# Substitutions in a minibinder against a Methylococcaceae peroxidase

The target was a peroxidase from Methylococcaceae, possibly a single domain of the enzyme. Its binding site was largely helical, with adjoining loops, and mixed hydrophobic side chains with charged ones.

Target sequence: MLYQPINPDLNSLSDTLEKYPRRRVLLFKVMEEIMRNLSPFNKQTRQLLFAYTSDLNQCRLSYDYHKAASLASGLDESVFAALKTDINSAKIDDKLKPILRFIKKLTLTPDQITQADVQQIFDAGWDEHAYFDSVCICAIMNCMNRFVTAIGIDANSPGINHTDKMLFTLGYAG

The binder was a 74-residue minibinder with four helices.

Starting sequence: SYKELIKAIVSMPIEEALELAKDVLENSSKFSKESRELIKSAVDRLEKIVKDDDVSEDNQMDAQWVIFFLLVFG

Predicted complex (target, then binder):
């Protein structure tokens, strides 16, 4: 159930977005562009960056999806526990750690971003394409996280009736 | 639960993702024209990947996210 002030007849994010179909399409297209563009970041890395951003914003739905996608592509599950406590201890390419620190700061304390934060990305050997992709990944995921959170959708939301039909069609529901 | 759904999606082969996307499209008559066009575009893209035998880990991940978006946001 959505937050009461929005619309008592709406039961899911899908129901809400169907009232604004052009906004749904545009949000999808921006996500598609960022996920499918030619990037210095491979798909596993982009999923990791989406998951990390979602965890910083405490957006459970988005975190659970992007974490699961990154794990399915081979990322070590211990990485996510480490990222909650100390980025430097995570079992990932050290080159990614300045990107993760930049995303953390841009998400939680954006007014504290300085040229030094950007320079550490370049000092790690990244180019302007990687810098700009990290900006876009952070920006769009923050947008989606806020959208999901503000409407009241999370893992406990009752949007599963469409889900149950789809799982039955695929043979996953007994 | 969304957790069970996510587990199914991230393990889904692209051929099953295509079948699911087609089912979403077939059951989309109540949606706006814009939403149906979005779904149709996704189906067409997945059909081309499967038809051209252009299956890669990257294309499977893209298909899986399309399914997640369609089921949660569509």
């Amino acid at each position: 159930m959505l937050y009461q002030p929005i619309n008592p007849d709406l039961n899911s994010l899908s129901d809400t977005l169907e009232k604004y179909p052009r906004r749904r399409v545009l949000l999808f297209k921006v996500m598609e562009e960022i996920m499918r563009n030619l990037s210095p970041f491979n798909k596993q890395t982009r999923q990791l960056l989406f998951a990390y951003t979602s965890d910083l914003n405490q957006c459970r739905l988005s975190y659970d999806y992007h974490k699961a996608a990154s794990l399915a592509s081979g990322l070590d599950e211990s990485v996510f526990a480490a990222l909650k406590t100390d980025i430097n201890s995570a079992k990932i390419d050290d080159k990614l750690k300045p990107i993760l620190r930049f995303i953390k700061k841009l998400t939680l304390t954006p007014d504290q971003i300085t040229q030094a934060d950007v320079q550490q990305i370049f000092d790690a050997g990244w180019d302007e394409h990687a810098y700009f992709d990290s900006v876009c990944i952070c920006a769009i995921m923050n947008c989606m996280n806020r959208f999901v959170t503000a409407i009241g959708i999370d893992a406990n939301s009752p949007g599963i009736n469409h889900t149950d039909k789809m799982l039955f069609t695929l043979g996953y529901a007994g | 639960s969304y957790k069970e759904l996510i587990k199914a999606i991230v393990s889904m082969p692209i051929e099953e993702a295509l079948e699911l996307a087609k089912d979403v499209l077939e059951n989309s008559s109540k949606f706006s024209k814009e939403s149906r066009e979005l779904i149709k575009s996704a189906v067409d893209r997945l059909e081309k990947i499967v038809k051209d035998d252009d299956v890669s880990e990257d294309n499977q991940m893209d298909a899986q996210w399309v399914i997640f978006f369609l089921l949660v946001f569509g």

Each variant was made from the best design so far and compared with it, and substitutions were carried forward only where stated. All structures and binding effects described here are computed estimates that would have to be confirmed by experiment.

## D58K and Q64I

In binder helix 4, Asp58 lay against target Lys43, and Gln64 grazed target Tyr65. The predicted change in binding with D58K and Q64I was a decrease. The variant could not be placed reliably on the target. Repulsion between the new lysine and target Lys43 may have contributed, but neither substitution was tested alone.

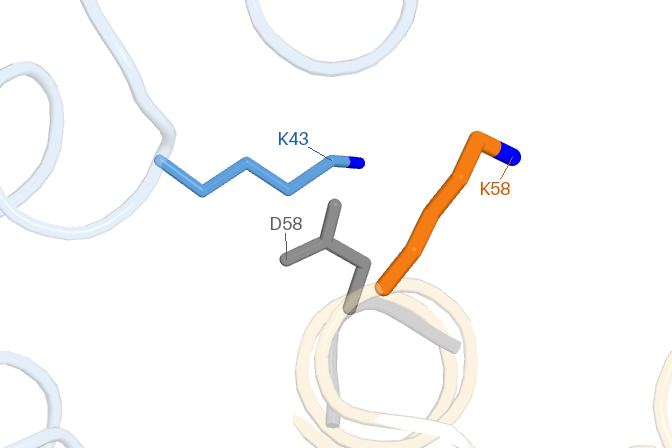
D58K near target Lys43, with the old side chain in gray, the new one in orange and the target residue in blue. Only one of the repeated predictions is pictured each time, with dashes for its possible hydrogen bonds; the discussion ignores those that don't recur across predictions.

## F31K and V72I

Binder Phe31, in a loop, contacted target Glu18, while Val72 in helix 4 contacted target Leu61. With F31K and V72I, predicted affinity declined from that of the starting design. The binder adopted a different pose, with Lys31 against target Glu18 and Ile72 against target Val148. The shift could not be assigned to either substitution.

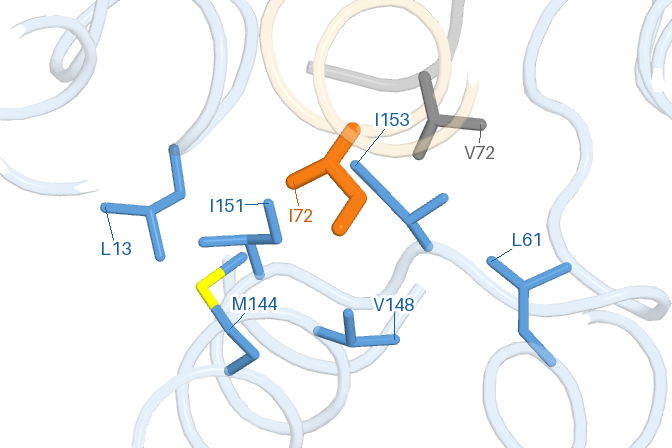
V72I with target Leu13, Leu61, Met144 and Val148.

## D23L and L71Y

Asp23 in binder helix 2 made marginal contact with target Met166, and Leu71 in helix 4 had no consistent partner. With D23L and L71Y, the modelled association deteriorated sharply. No reliable pose emerged, leaving no contacts to explain the loss.

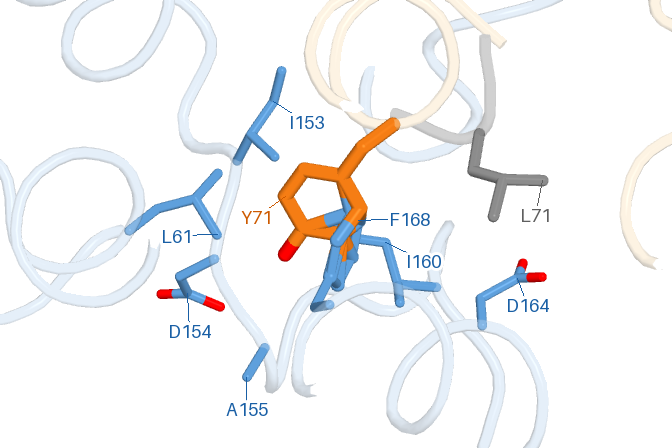
L71Y with target Leu61, Ile153, Ile160 and Phe168.

## K3Y

Lys3 in binder helix 1 only brushed target Asp64. The computed affinity of the K3Y variant came out behind that of the starting design. Tyr3 and its neighbor Tyr2 both rested against target Asp64, while binder Phe68 lost contact with target Leu61. The added packing may not have compensated for removing a positive charge near an aspartate.

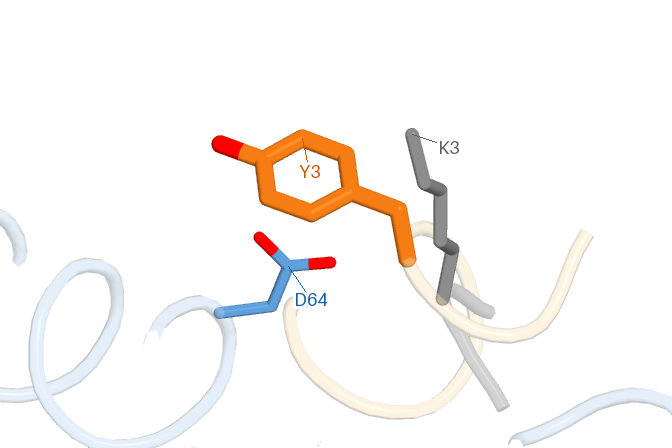
K3Y beside target Asp64.

## D23Y

D23Y placed an aromatic ring at binder Asp23, at the fringe of contact with target Met166. The result was predicted to be a far looser binder than the starting design. No dependable pose was obtained. The size of the loss suggested that the aspartate mattered more than its slight contact implied.

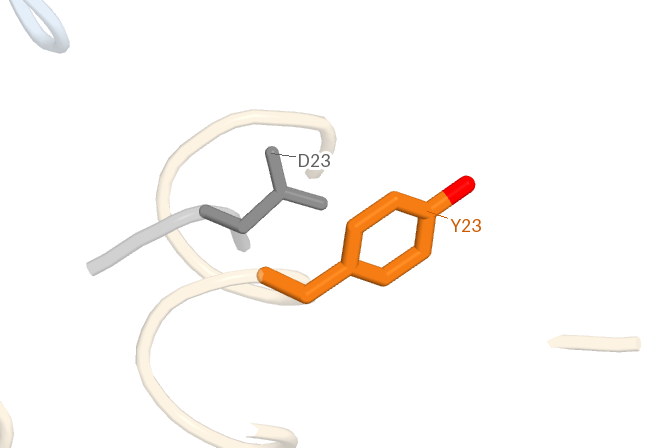
D23Y, with the old binder laid onto the new pose and no target residue close enough to draw.

## D23L

The same helix 2 aspartate was changed to leucine, this time with binder Leu71 intact. Binding was expected to decrease greatly relative to the starting design. The pose was again uncertain, and D23L was thus sufficient for a large loss without L71Y. Since leucine and tyrosine both fared badly, the position may need a small polar or negatively charged side chain.

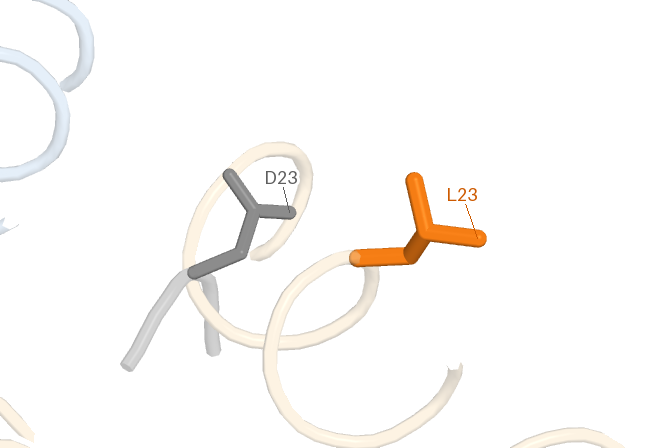
D23L, with the old binder superimposed on the new pose and no target residue within drawing range.

## D62W

Asp62 in binder helix 4 formed salt bridges with target Arg36 and Lys43. For D62W, the computed change in binding was an increase, and the substitution was carried forward.

Trp62 packed against target Glu32 and Arg36. Elsewhere, binder Tyr2 gained a hydrogen bond to target Asp64 and binder Ile9 reached target Tyr65, while binder Asp58 and Met61 lost contact with target Lys43 and Ser73, respectively. A broad ring covering the aliphatic parts of charged side chains may have been worth more than the salt bridges, which compete with water.

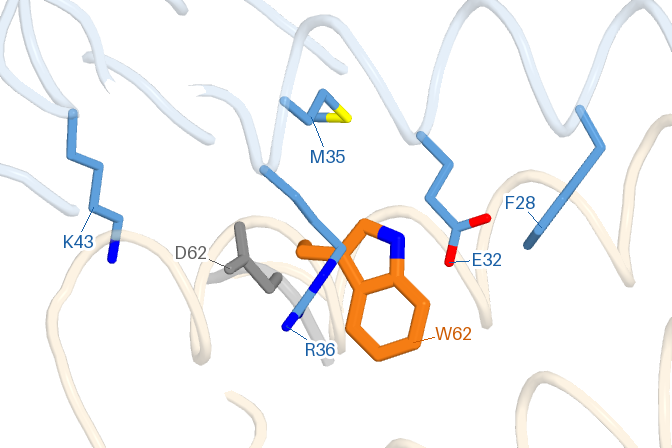
D62W with target Phe28, Glu32, Met35, Arg36 and Lys43.

## F73L

Phe73, at the end of binder helix 4, sat among target Leu13, Leu17, Met144 and Val148, and its backbone hydrogen-bonded to target Arg24. Predicted affinity with F73L showed no clear departure from the best design so far, and Phe73 was retained. Leu73 lacked those contacts but made backbone hydrogen bonds with target Ser12 and Ser14, which may have offset the lost packing.

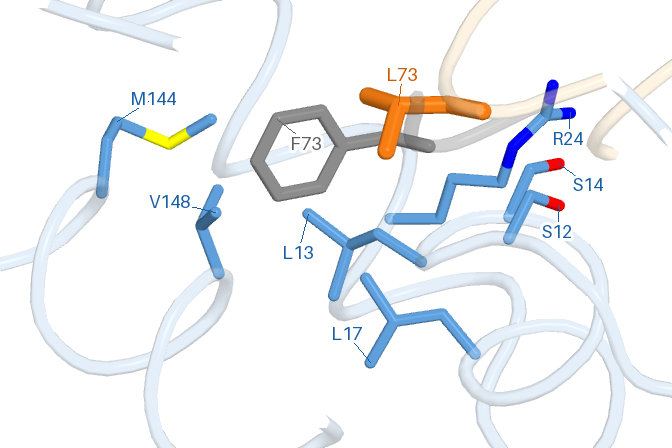
F73L with target Ser12, Leu13, Ser14, Leu17, Arg24, Met144 and Val148.

## I6L and F31K

Ile6 in binder helix 1 lay against target Asp64 and Tyr65, and the binder's loop residue Phe31 against target Glu18. With I6L and F31K, the modelled association appeared to weaken. The pose changed, with Lys31 forming a salt bridge to target Asp15 and Leu6 holding no stable contact. Isoleucine's branching may have fitted the site better, although I6L was not isolated.

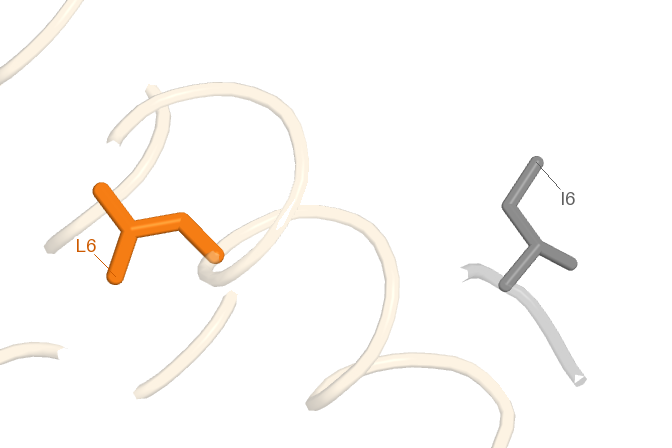
I6L, with the old binder laid onto the new pose and no target residue near enough to show.

## S35T and A42I

In binder helix 3, Ser35 hydrogen-bonded to target Glu18, and Ala42 scarcely reached target Phe28. The predicted affinity of the S35T and A42I variant came out ahead of the best design so far, and both substitutions were kept. Thr35 preserved the hydrogen bond, and Ile42 packed against the phenylalanine. Filling space beside the ring while retaining a hydroxyl was a plausible explanation, though the two contributions were not separated.

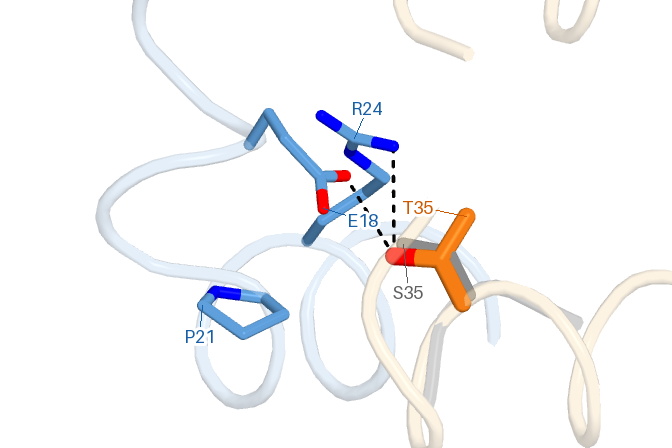
S35T with target Glu18, Pro21 and Arg24.

## E16Q and W62Y

Glu16 in binder helix 2 grazed target Tyr172, while binder Trp62 contacted target Glu32 and Arg36 and hydrogen-bonded to the former. E16Q with W62Y gave a binder predicted to be about as tight as the best design so far, and neither was adopted. Tyr62 reproduced the tryptophan's contacts, and Gln16 had no regular partner. Either aromatic residue appeared to suit position 62.

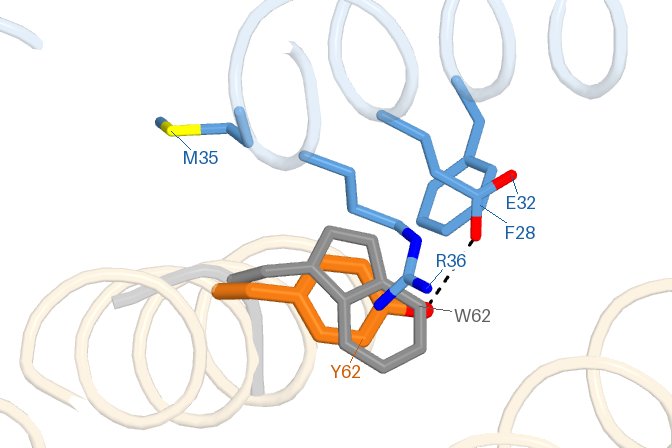
W62Y with target Phe28, Glu32, Met35 and Arg36.

## Y2R and V10Y

In binder helix 1, Tyr2 hydrogen-bonded to target Asp64 and touched target Ala155, and Val10 rested on target Tyr65, Ala68, Ala69 and Ala72. With Y2R and V10Y, binding was expected to fall steeply.

Arg2 formed salt bridges with target Asp64 and Asp154, and Tyr10 kept the alanine contacts but lost target Tyr65. The closely packed alanine surface may have accommodated tyrosine poorly, or the ring at position 2 may have been important. The new salt bridges did not prevent the loss.

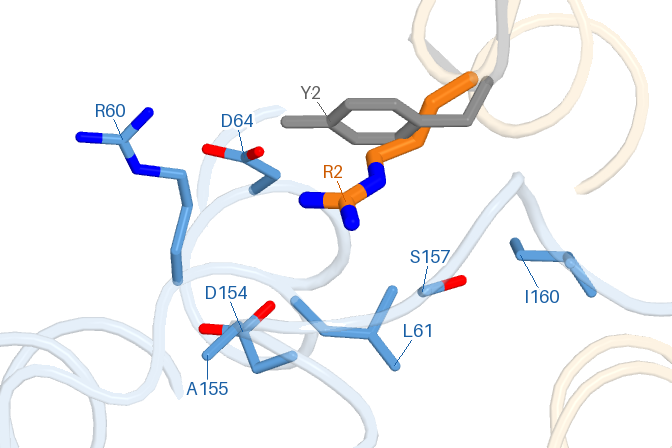
Y2R with target Arg60, Leu61, Asp64, Asp154 and Ala155.

## I6W

Binder Ile6, which contacted target Asp64 and Tyr65, was enlarged to tryptophan. The predicted effect on binding was a large decrease. The model gave no trustworthy placement of the binder. Together with the Leu6 variant, this suggested a site sensitive to both size and shape.

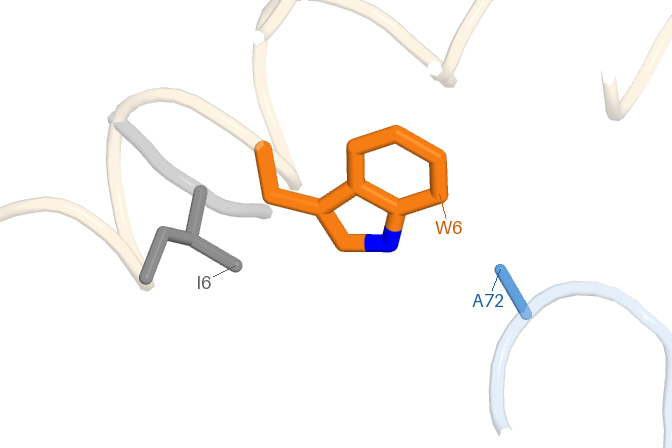
I6W near target Ala72, with the old binder laid onto the new pose.

## L5M

Leu5 in binder helix 1 had no persistent target contact in the best design so far. Computed affinity was essentially unchanged by L5M, which was not carried forward. Met5 reached target Leu170, and binder Leu20 gained contact with target Met166. These hydrophobic contacts apparently added little.

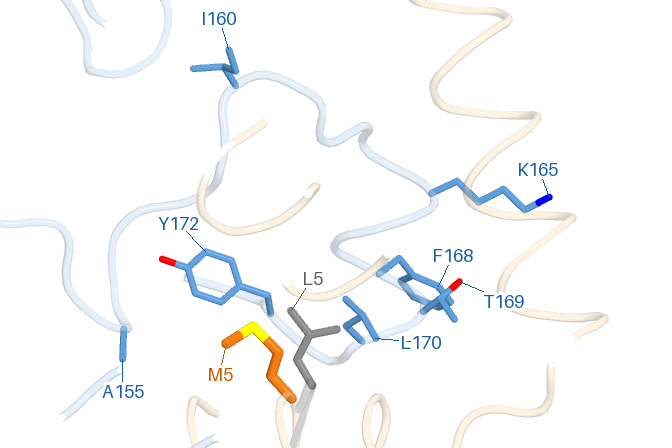
L5M with target Ile160, Phe168, Leu170 and Tyr172.

## L5F and I67S

Neither binder Leu5 nor Ile67, in helix 4, engaged the target consistently. With L5F and I67S, the association seemed to deteriorate in the model. Phe5 touched target Thr163 and Met166, and Ser67 remained without a partner, while binder Phe69 and Val72 lost contact with target Arg24 and Leu61, respectively. Either the larger ring or the serine, a weaker helix former, could have disturbed the seating of helix 4.

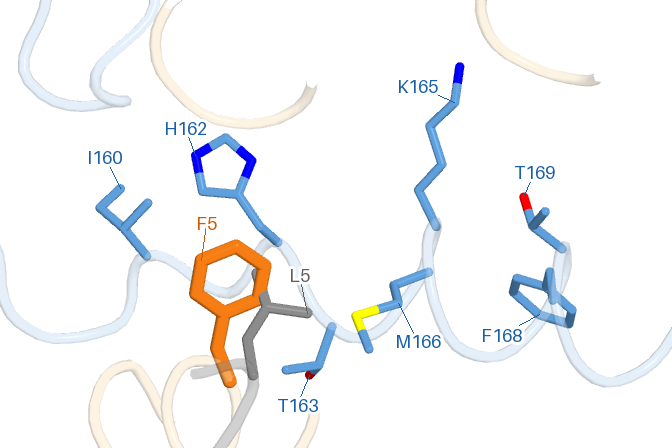
L5F with target Ile160, Thr163, Met166 and Phe168.

## W65M and F69I

In binder helix 4, Trp65 packed against target Phe28, Met31 and Met35, and Phe69 against target Arg24 and Phe28. The computed affinity of the W65M and F69I variant came out far behind the best design so far.

Met65 touched target Met31, Met35, Phe50, Tyr65 and His66 and kept a backbone hydrogen bond to that tyrosine. Ile69 touched target Phe28 and Met31, but binder Ile9, Met61 and Trp62 lost interactions. The smaller side chains probably could not replace the broad, rigid surface of the aromatic pair.

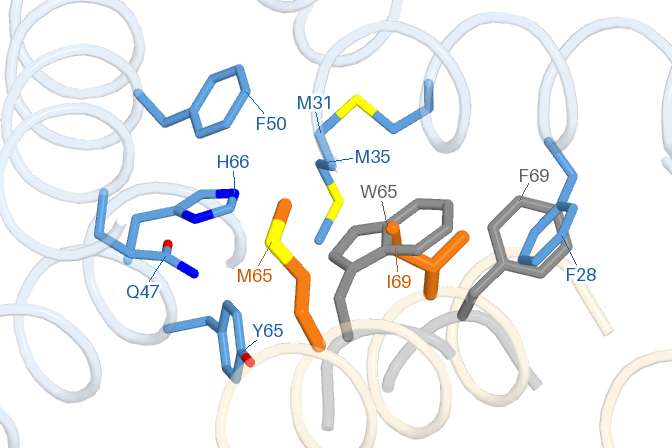
W65M and F69I with target Phe28, Met31, Met35, Phe50, Tyr65 and His66.

## R45A and V66L

Arg45 in binder helix 3 formed a salt bridge with target Glu32 and lay against the similarly charged target Arg36. Binder Val66, in helix 4, contacted target Phe28. R45A with V66L was predicted to give a looser binder than the best design so far. Ala45 made no lasting contact, Leu66 stayed on the phenylalanine, and binder Trp62 lost its hydrogen bond to target Glu32. Lost coverage at position 45 was one possible cause, and crowding by leucine another.

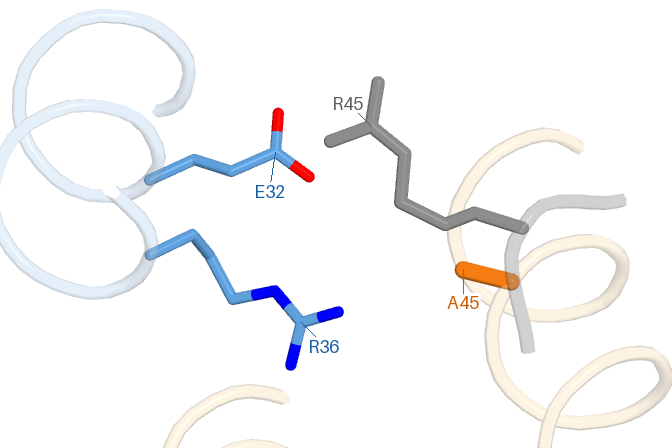
R45A with target Glu32 and Arg36.

## F31K and R45Y

Binder Phe31 rested on target Glu18, and binder Arg45 paired with target Glu32 while lying close to target Arg36. With F31K and R45Y, binding was expected to increase relative to the best design so far, and both were kept.

Tyr45 packed against target Arg36 and hydrogen-bonded to it. Lys31 retained contact with target Glu18 and hydrogen-bonded to target Ser14, although it approached the positive charge of target Arg24. Binder Ala8 also gained contact with target Leu170, and binder Leu20 with target Lys165 and Met166. Relief of repulsion at position 45 may have helped. F31K had appeared in two poorer variants with other partners, so its own effect remained unresolved.

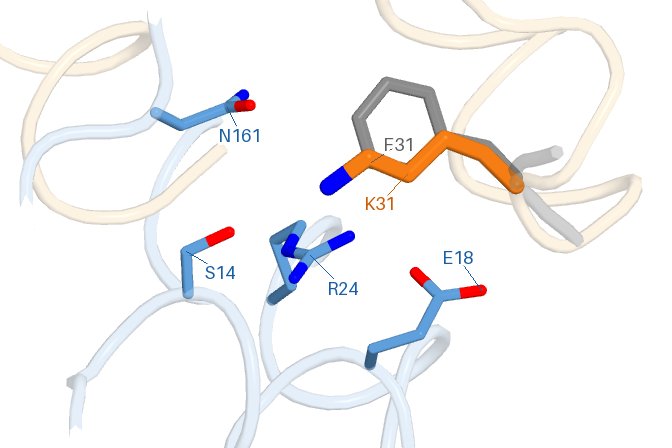
F31K with target Ser14, Glu18, Arg24 and Asn161.

## The final design and the target's preferences

The best design overall combined F31K, S35T, A42I, R45Y and D62W. It was predicted to bind far better than the starting design, and its interface was modelled with confidence.

Final sequence: SYKELIKAIVSMPIEEALELAKDVLENSSKKSKETRELIKSIVDYLEKIVKDDDVSEDNQMWAQWVIFFLLVFG

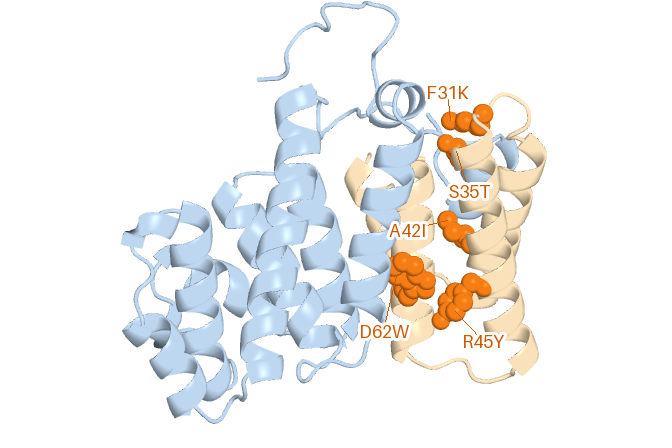
The final complex, with the target in pale blue, the binder in pale orange and side chains that differ from the start as orange spheres.

The predictions favored an aromatic pair, binder Trp65 and Phe69, on the hydrophobic patch around target Phe28, with binder Ile42 and Val66 alongside. Near target Glu32 and Arg36, they favored aromatic residues able to hydrogen-bond: tryptophan or tyrosine at binder position 62 and, in combination with Lys31, tyrosine at 45. Binder helix 1 fared best with Tyr2, Lys3 and the compact, branched Ile6 and Val10 along the target helix spanning Leu61 to Ala72. The favored designs also kept a hydroxyl at binder position 35 for target Glu18, and aspartate at 23, which in the final model hydrogen-bonded to target Thr163 and lay against target Lys165.

The predictions most clearly disfavored leucine or tyrosine at binder position 23, tryptophan at 6, the Y2R and V10Y pair, and joint removal of the rings at 65 and 69. Methionine at 5 and leucine at 73 were tolerated without benefit, and new contacts or salt bridges alone did not reliably signal better predicted binding.